The target was a BrnT family toxin from bacteria.

Target sequence: MEFEWDESKRTTNIAKHGLDFLDVWEAFHNLLLVRKDTRKEYGEDRWQGIGMIEDQIVVVVFTVRSSDKVRIISLRKANKHERQGYERFRNEKENLKNPVEPNPEDERS

Starting nanobody, numbered sequentially along its chain: EVQLVESGGGLVQAGGSLRLSCVASGIDISDYGLAWYRQPPGNERDWVATIVGELTDYADSVKGRFTVSRDNAKNTLYLQMNSLEPEDTATYYCWDSESNIWGQGTLVTVSS

Folding the sequences together gives this model.
């Protein structure tokens, strides 16, 4: 898989978020919540996903250019809700046999 | 309600081929990222392949031997597995990245 981006956006993203597009490849093995963004018509689909770079949960916005090429639009830290969803995914992948039953009090906090 | 149902697993000799299917309901798979994972006996689930739109990506261990694809009209994800090796023995799961929903798995056993 190959990645491309606007180099000036890479620089801005580092300054703004402390995240470098060069590291984005780590996030693409375990993207959660990957969906199309249908709010605008651009002539190509735009996607959003949650992944991990080292120990940081991140949100990546990208377009698919071909079967093996992705253009990175932005990369930011995940918010609390996004992190909680990703942590549950990671725990389920590592904990093969014991799903946590829903607790009604967990839904009220 | 999102459901994923895997099928196509079985016993196959090394060098053989299998095609796994994952039928989805409750979602339109064309709008989401989908993946195959596998769980060898006694291990955690390992990533195998991902499909997002026309993008496909593979773990190094299966690259060139496995092909992920989908049929949007049938709402079905496929994994074509060729040149199977004993190390490919695992329960195979499909996974929807949006809902974080797993199927029940289909067992693939590769014998020498």
């Amino acid at each position: 898989m190959e990645f491309e981006w606007d180099e000036s956006k890479r620089t801005t993203n580092i300054a703004k978020h402390g995240l470098d597009f060069l590291d984005v490849w780590e996030a693409f093995h375990n993207l959660l919540l990957v969906r199309k963004d249908t709010r605008k018509e651009y002539g190509e689909d735009r996607w959003q996903g949650i992944g991990m770079i080292e120990d940081q949960i991140v949100v990546v916005v990208f377009t698919v250019r071909s079967s093996d090429k992705v253009r990175i639009i932005s990369l930011r830290k995940a918010n609390k809700h996004e992190r909680q969803g990703y942590e549950r995914f990671r725990n389920e992948k590592e904990n093969l046999k014991n799903p946590v039953e829903p607790n009604p009090e967990d839904e009220r906090s | 309600e999102v459901q994923l149902v895997e099928s196509g697993g079985g016993l196959v000799q090394a060098g053989g081929s299998l095609r796994l299917s994952c039928v989805a309901s409750g979602i339109d798979i064309s709008d989401y990222g989908l993946a195959w994972y596998r769980q060898p006996p006694g291990n955690e689930r390992d990533w195998v392949a991902t499909i997002v739109g026309e993008l496909t990506d593979y773990a190094d261990s299966v690259k060139g031997r496995f092909t992920v694809s989908r049929d949007n009209a049938k709402n079905t994800l496929y994994l074509q597995m060729n040149s199977l090796e004993p190390e490919d023995t695992a329960t195979y799961y499909c996974w929807d990245s949006e809902s974080n929903i797993w199927g029940q798995g289909t067992l693939v056993t590769v014998s020498s």

None of these binders was made or assayed, so every structure and every effect on binding is a prediction.

## Mutant 1: D31E, L55E and W95Y

In the starting binder, D31 of CDR1 formed a salt bridge and a backbone hydrogen bond with target K36. L55 of CDR2 lay against target M1, V64, D68 and V70, and W95 of CDR3 against target L31, L32 and F89. The complex with the D31E, L55E and W95Y mutant was predicted to be far weaker than with the parent sequence, which was kept. No reliable binding mode emerged. Placing a charge among the largely nonpolar neighbors of position 55 may have been costly, but the three changes could not be separated.

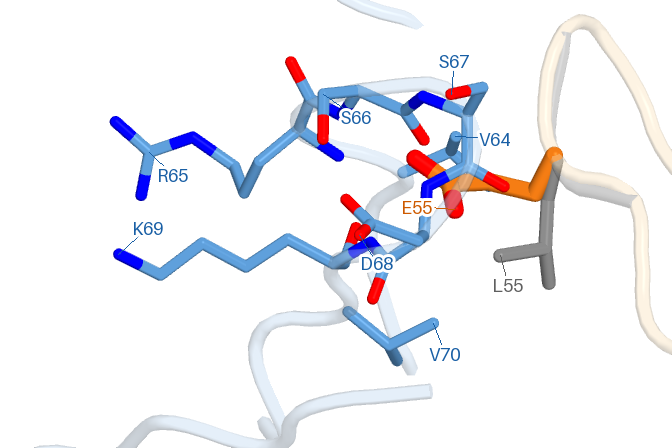
L55E, laid onto the earlier design's pose, with the old side chain in gray, the new one in orange, and target V64 through V70 in blue. Here and below, any dashes link polar atoms that lie close in one sampled model; a bond that most other predictions lack is treated as absent in the text.

## Mutant 2: E98N

Binder E98, in CDR3, formed a salt bridge with target R35. The binder with E98N was expected to bind more avidly than the parent sequence, and it became the new parent. The asparagine rested against R35 without the charge pairing. Because R35 shares a strand with the hydrophobic L33 and V34, stripping water from a carboxylate here may have cost more than the salt bridge repaid.

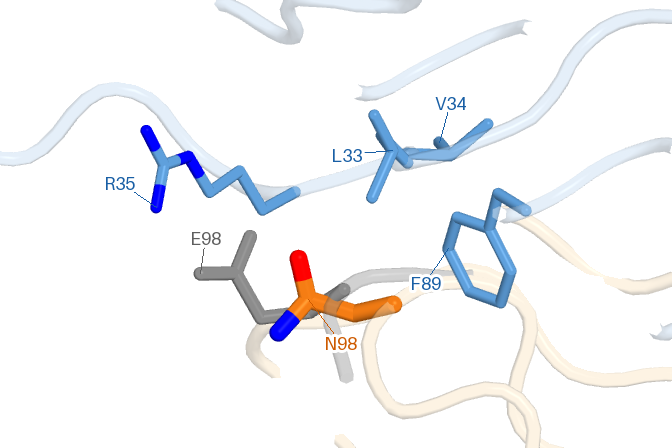
E98N with target L33, V34, R35 and F89.

## Mutant 3: I29V

Binder I29, in CDR1, had no persistent contact with the target. With I29V, predicted binding held at about the level of the parent sequence, and the change was not adopted. Valine made no lasting contact either, so the loss of a methyl group probably went unnoticed at the interface.

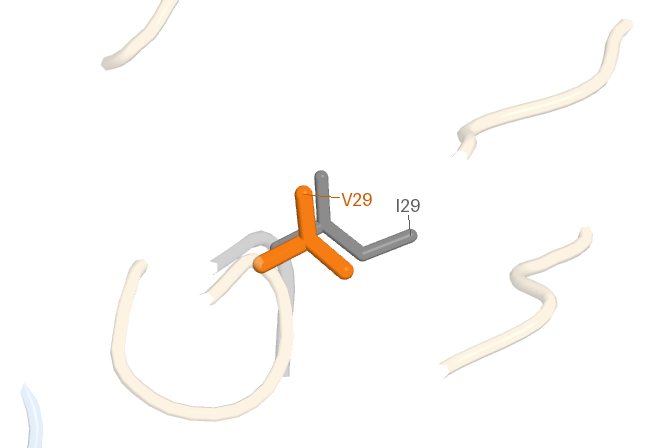
I29V, with no target residue near enough to draw.

## Mutant 4: G53I

Binder G53, in CDR2, only grazed target W47. The G53I complex was modelled as much less stable than that of the parent sequence, and the change was dropped. The mutant could not be placed on the target with confidence. A branched side chain may have had no room beside W47, or the loop may have needed a backbone conformation that glycine adopts more easily.

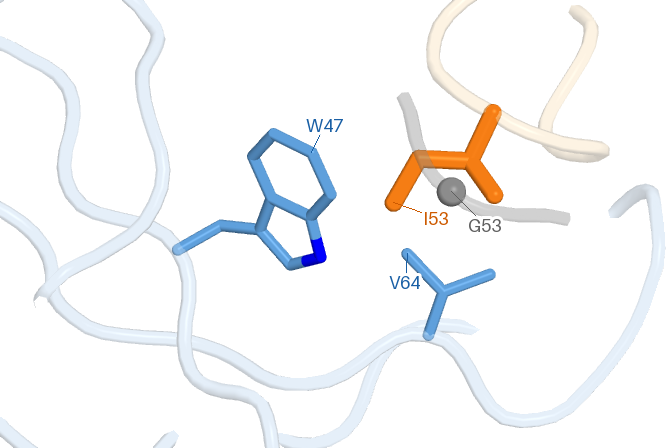
G53I with target W47 and V64.

## Mutant 5: D57Y

Binder D57, in CDR2, lay against target M1. The D57Y binder was expected to bind about as avidly as the parent sequence, which stayed in place. Tyrosine kept the M1 contact, reached target F28 and hydrogen-bonded to its backbone. Elsewhere, binder W95 traded target L32 for L31 and L33, and binder S97 lost its backbone hydrogen bond with target L33. The gains and losses may have cancelled.

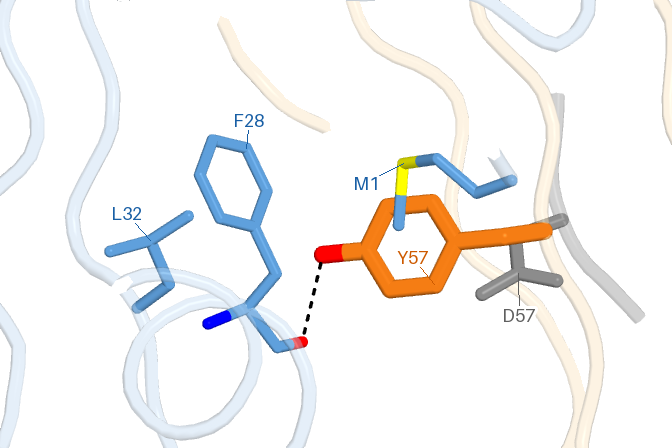
D57Y with target M1, F28 and L32.

## Mutant 6: L55W

Binder L55 sat among target M1, V64, D68 and V70, where two strands meet a loop and the start of the chain. With L55W, predicted binding worsened sharply, and the parent sequence was retained. The model gave no trustworthy pose. Tryptophan is hydrophobic too, but its broad, rigid ring probably could not fit the space that leucine occupied.

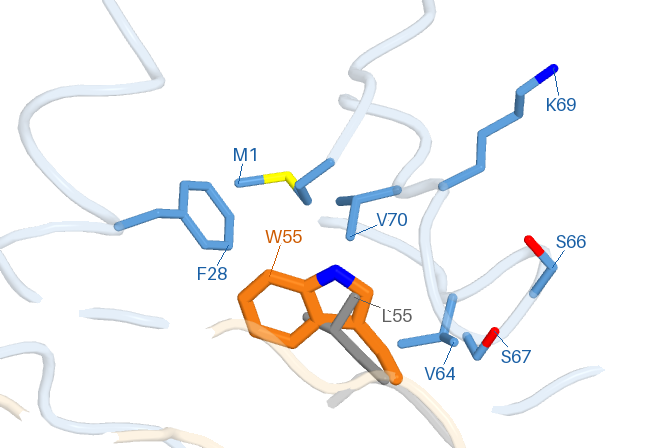
L55W with target M1, F28, V64, S66, S67, K69 and V70.

## Mutant 7: L55N

The same binder leucine, with its contacts to target M1, V64, D68 and V70, was next changed to asparagine. The L55N complex was computed to be far weaker than that of the parent sequence, so leucine stayed. Again no dependable arrangement was found. Asparagine branches at the same point as leucine, but its polar amide was likely a poor partner for methionine and valines.

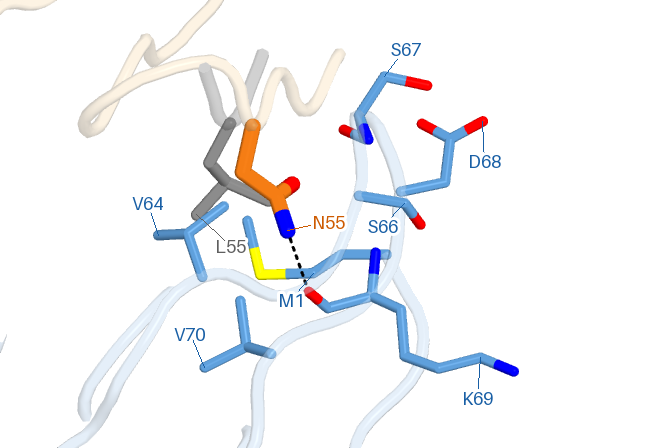
L55N with target M1, V64, S66, S67, D68, K69 and V70.

## Mutant 8: L55I

L55I exchanged the binder leucine lying against target M1, V64, D68 and V70 for its isomer. This binder was expected to bind far less avidly than the parent sequence and was set aside. Its position on the target was uncertain. Isoleucine matches leucine in size and hydrophobicity but branches nearer the backbone, which suggested that the site, or the CDR2 loop itself, depended on leucine's particular shape.

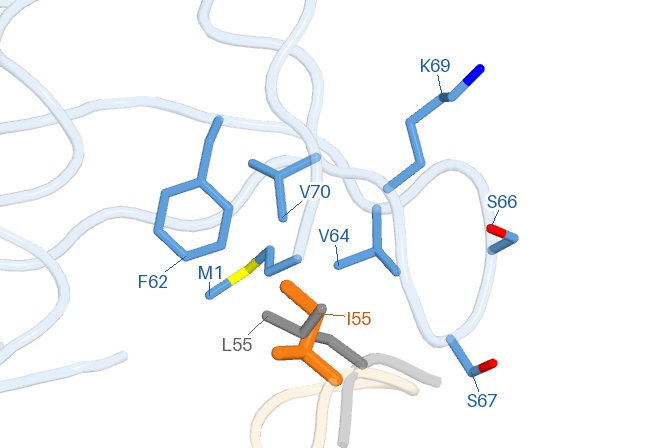
L55I with target M1, F62, V64, S66, S67, K69 and V70.

## Mutant 9: V52I, E54S and N98W

In CDR2, binder V52 lay against target V34, W47 and F62, while binder E54 only brushed target V64, S66 and S67. Binder N98, in CDR3, rested on target R35. With V52I, E54S and N98W together, predicted binding improved, and this mutant became the parent sequence.

I52 kept the valine's partners, and S54 remained as marginal as the glutamate had been. W98 spread across target L33, V34, R35 and I50. Binder D31 also gained packing against target K36, binder W95 moved from target L32 to L31, and binder S97 lost its backbone hydrogen bond with target L33. Greater burial of nonpolar surface at positions 52 and 98 was a plausible cause, although no single change could be credited.

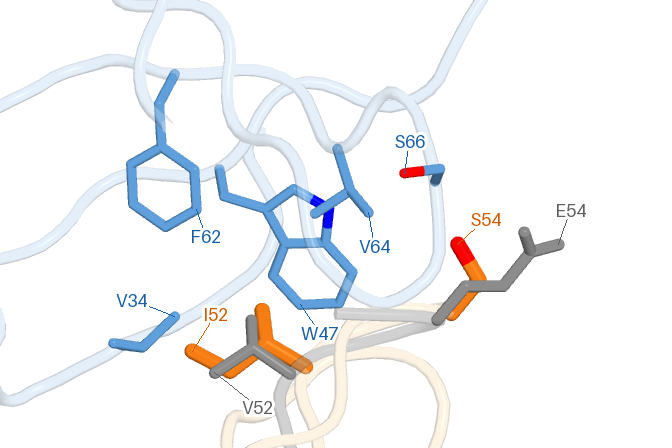
V52I and E54S with target V34, W47, F62, V64 and S66.

## Mutant 10: Y58K

Binder Y58, in CDR2, made no sustained contact with the target. The Y58K complex was predicted to be about as tight as that of the parent sequence, and the change was not carried forward. Lysine found no regular partner either, which probably explained why exchanging a ring for a positive charge mattered so little.

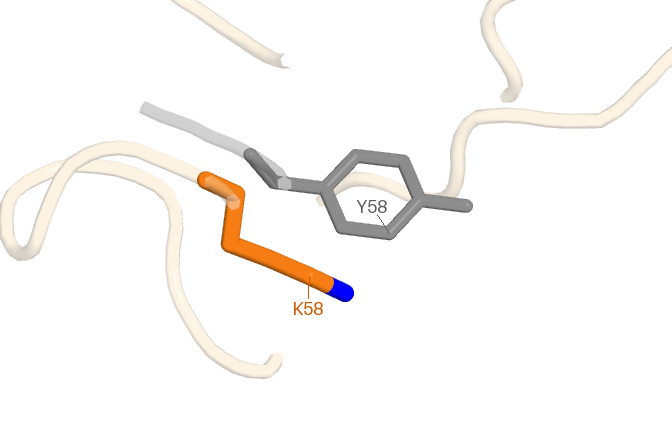
Y58K, with no target residue close enough to show.

## Mutant 11: I52A

Binder I52 nestled against V34, W47 and F62 on the target's strands. The binder with I52A was expected to bind much less avidly than the parent sequence, and isoleucine was kept. Alanine reached only W47, and the binder shifted on the target. Binder W98 lost target I50, binder W102 lost target L96, and binder W95 swapped target L31 for L32. A methyl group was probably too small to fill this hydrophobic site and hold the rest of the interface in register.

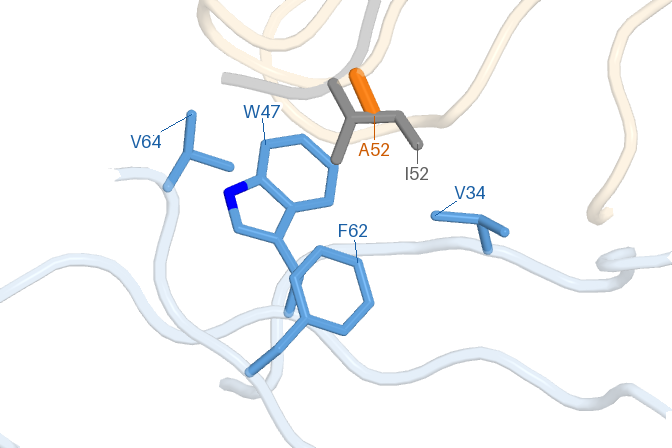
I52A with target V34, W47, F62 and V64.

## Mutant 12: W98E

Binder W98 covered target L33, V34, R35 and I50, and W98E restored the starting residue there. Predicted binding worsened greatly, so the parent sequence stood. Glutamate touched only R35, with no salt bridge this time, and the backbone hydrogen bond between binder G33 and target V34 disappeared. Together with E98N, this suggested that the site rewarded nonpolar coverage and disfavored an acid, despite the nearby arginine.

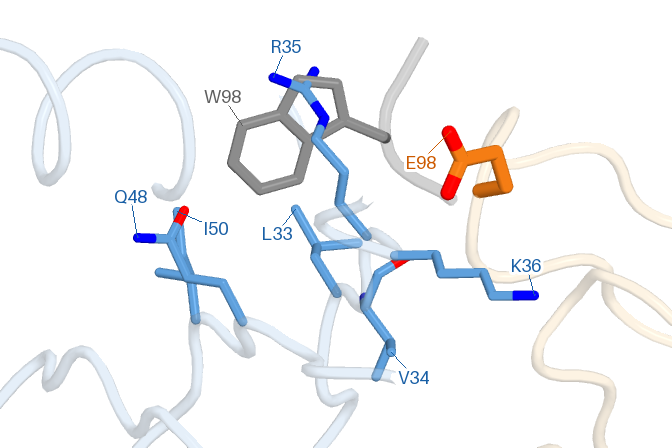
W98E with target L33, V34, R35, K36, Q48 and I50.

## Mutant 13: S99N

Binder S99, in CDR3, had no stable contact with the target. The S99N complex was predicted to be tighter than that of the parent sequence, and the mutant became the new parent. Asparagine made no lasting contact either, and the only difference elsewhere was that binder D31 stopped packing against target K36. The contacts did not explain the gain, though an effect on the shape of CDR3 was possible.

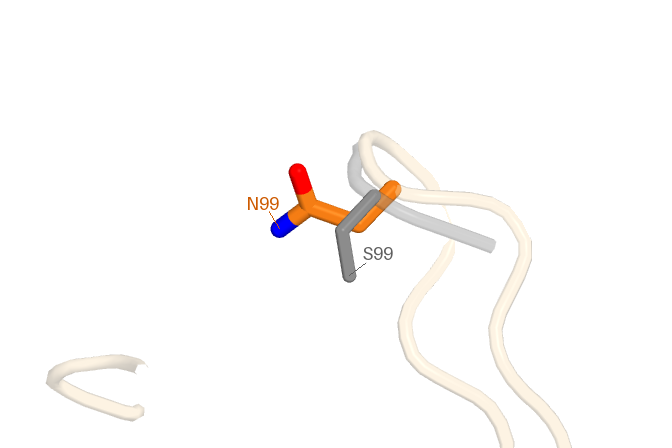
S99N, with no target residue within drawing range.

## Mutant 14: D57R

Binder D57 still lay against target M1. The D57R binder was expected to bind roughly as avidly as the parent sequence, and aspartate was retained. Arginine kept M1 and hydrogen-bonded to target H29 and the backbone of target F28. The pose shifted, however, separating binder R45 from target L96 and binder S97 from target L33. As with tyrosine, contacts won here seemed to be offset elsewhere.

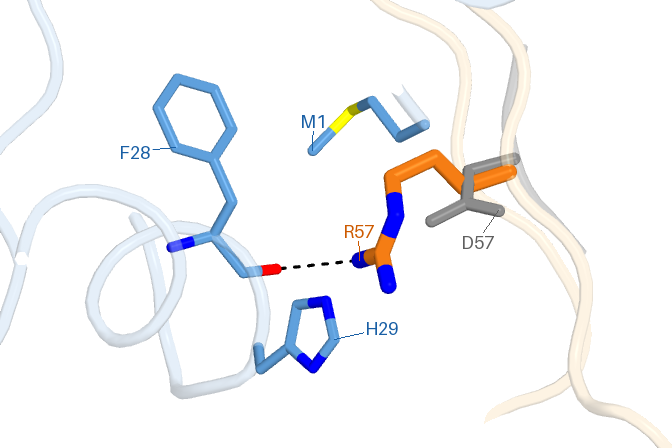
D57R with target M1, F28 and H29.

## Mutant 15: D28T

Binder D28, in CDR1, did not steadily engage the target. With D28T, predicted binding was essentially unchanged, and the parent sequence was kept. Threonine also had no persistent partner, and binder S97 lost its packing against target L33 at no evident cost. The charge at position 28 probably lay too far from the target to matter.

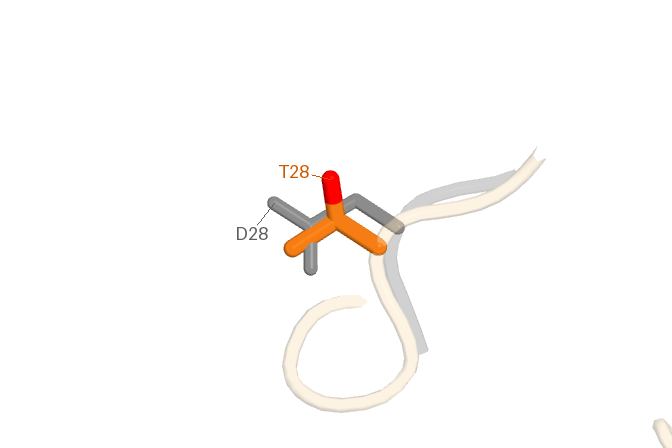
D28T, with no target residue near enough to draw.

## Mutant 16: I29V

I29V was tried again on the current parent sequence, in which binder I29 still lacked a steady target contact. The complex was computed to be about as tight as the parent's, and the change was again left out. Valine remained uninvolved, suggesting that the intervening changes had given this position no role at the interface.

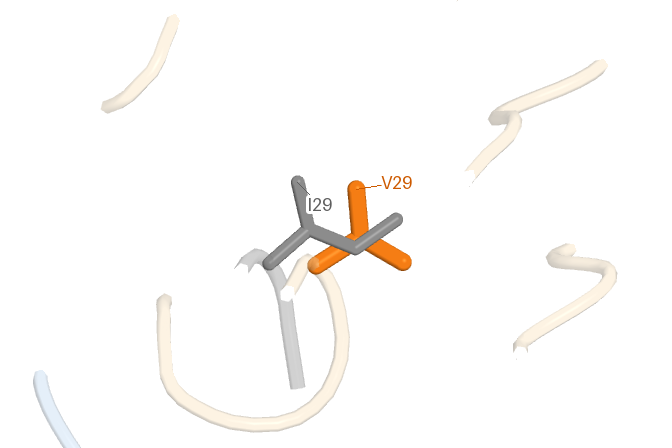
I29V, with no target residue close enough to show.

## Mutant 17: I52L

I52L replaced the binder isoleucine lying against target V34, W47 and F62. This binder was expected to bind far less avidly than the parent sequence and was not adopted. Leucine touched the same residues, and binder D31 regained packing against target K36, so the contacts did not account for the loss. Valine and isoleucine both branch at the beta carbon, unlike leucine and alanine, and that shape may have fitted the site or steadied CDR2.

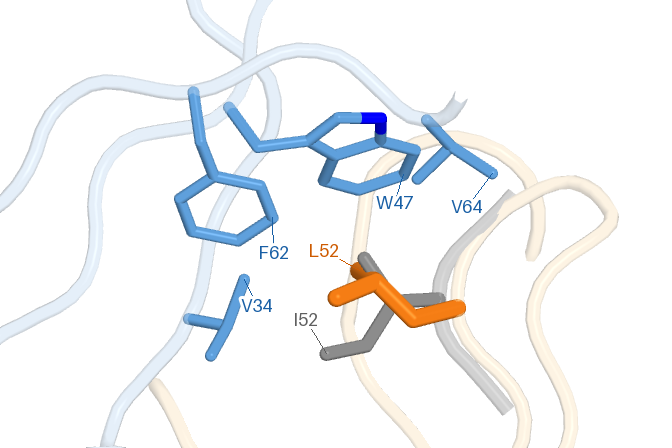
I52L with target V34, W47, F62 and V64.

## The final design

The best design overall was mutant 13, which differed from the start by V52I, E54S, E98W and S99N. It was predicted to bind far more tightly than the starting nanobody, with a confidently modelled interface.

Final sequence: EVQLVESGGGLVQAGGSLRLSCVASGIDISDYGLAWYRQPPGNERDWVATIIGSLTDYADSVKGRFTVSRDNAKNTLYLQMNSLEPEDTATYYCWDSWNNIWGQGTLVTVSS

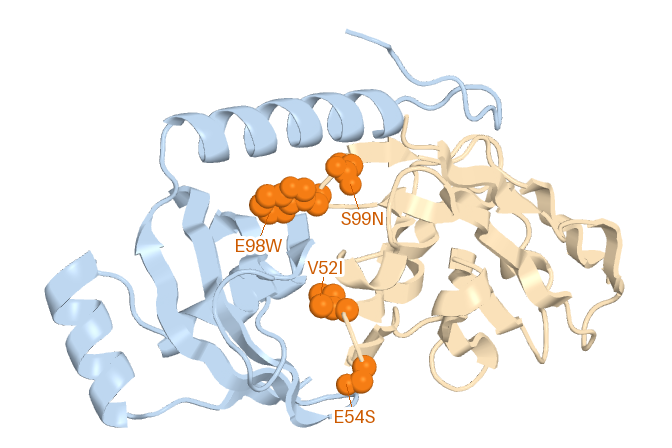
The whole final complex, with the target in pale blue, the binder in pale orange, and the side chains that differ from the start as orange spheres.

## What this target wants from a binder

The predictions favored closely fitted hydrophobic side chains at three binder positions. Position 52 called for a beta-branched residue against target V34, W47 and F62, with isoleucine in the best design. Position 55 called for leucine against target M1, V64, D68 and V70. Position 98 did best with tryptophan across target L33, V34, R35 and I50. The models also favored glycine at 53 and, for unclear reasons, asparagine at 99.

Other contacts supported the final model, although their contributions were never isolated. Binder D31, G33 and S97 hydrogen-bonded to the backbone of the target strand from V34 to K36, with D31 also forming a salt bridge to K36, and binder T56 bonded to the backbone of target S67. Binder W95 lay against target L31, L33 and F89. The target helix from F89 to K97 was further covered by binder N100 and the framework residues Y37, E44, R45 and W102.

The predictions argued against an acid at 98, alanine or leucine at 52, isoleucine at 53, and any of the replacements tried at 55. Even swapping leucine and isoleucine was costly at both 52 and 55. Binder positions 28, 29, 57 and 58 tolerated the changes tried, but none of those changes, even the ones adding hydrogen bonds at 57, improved predicted binding.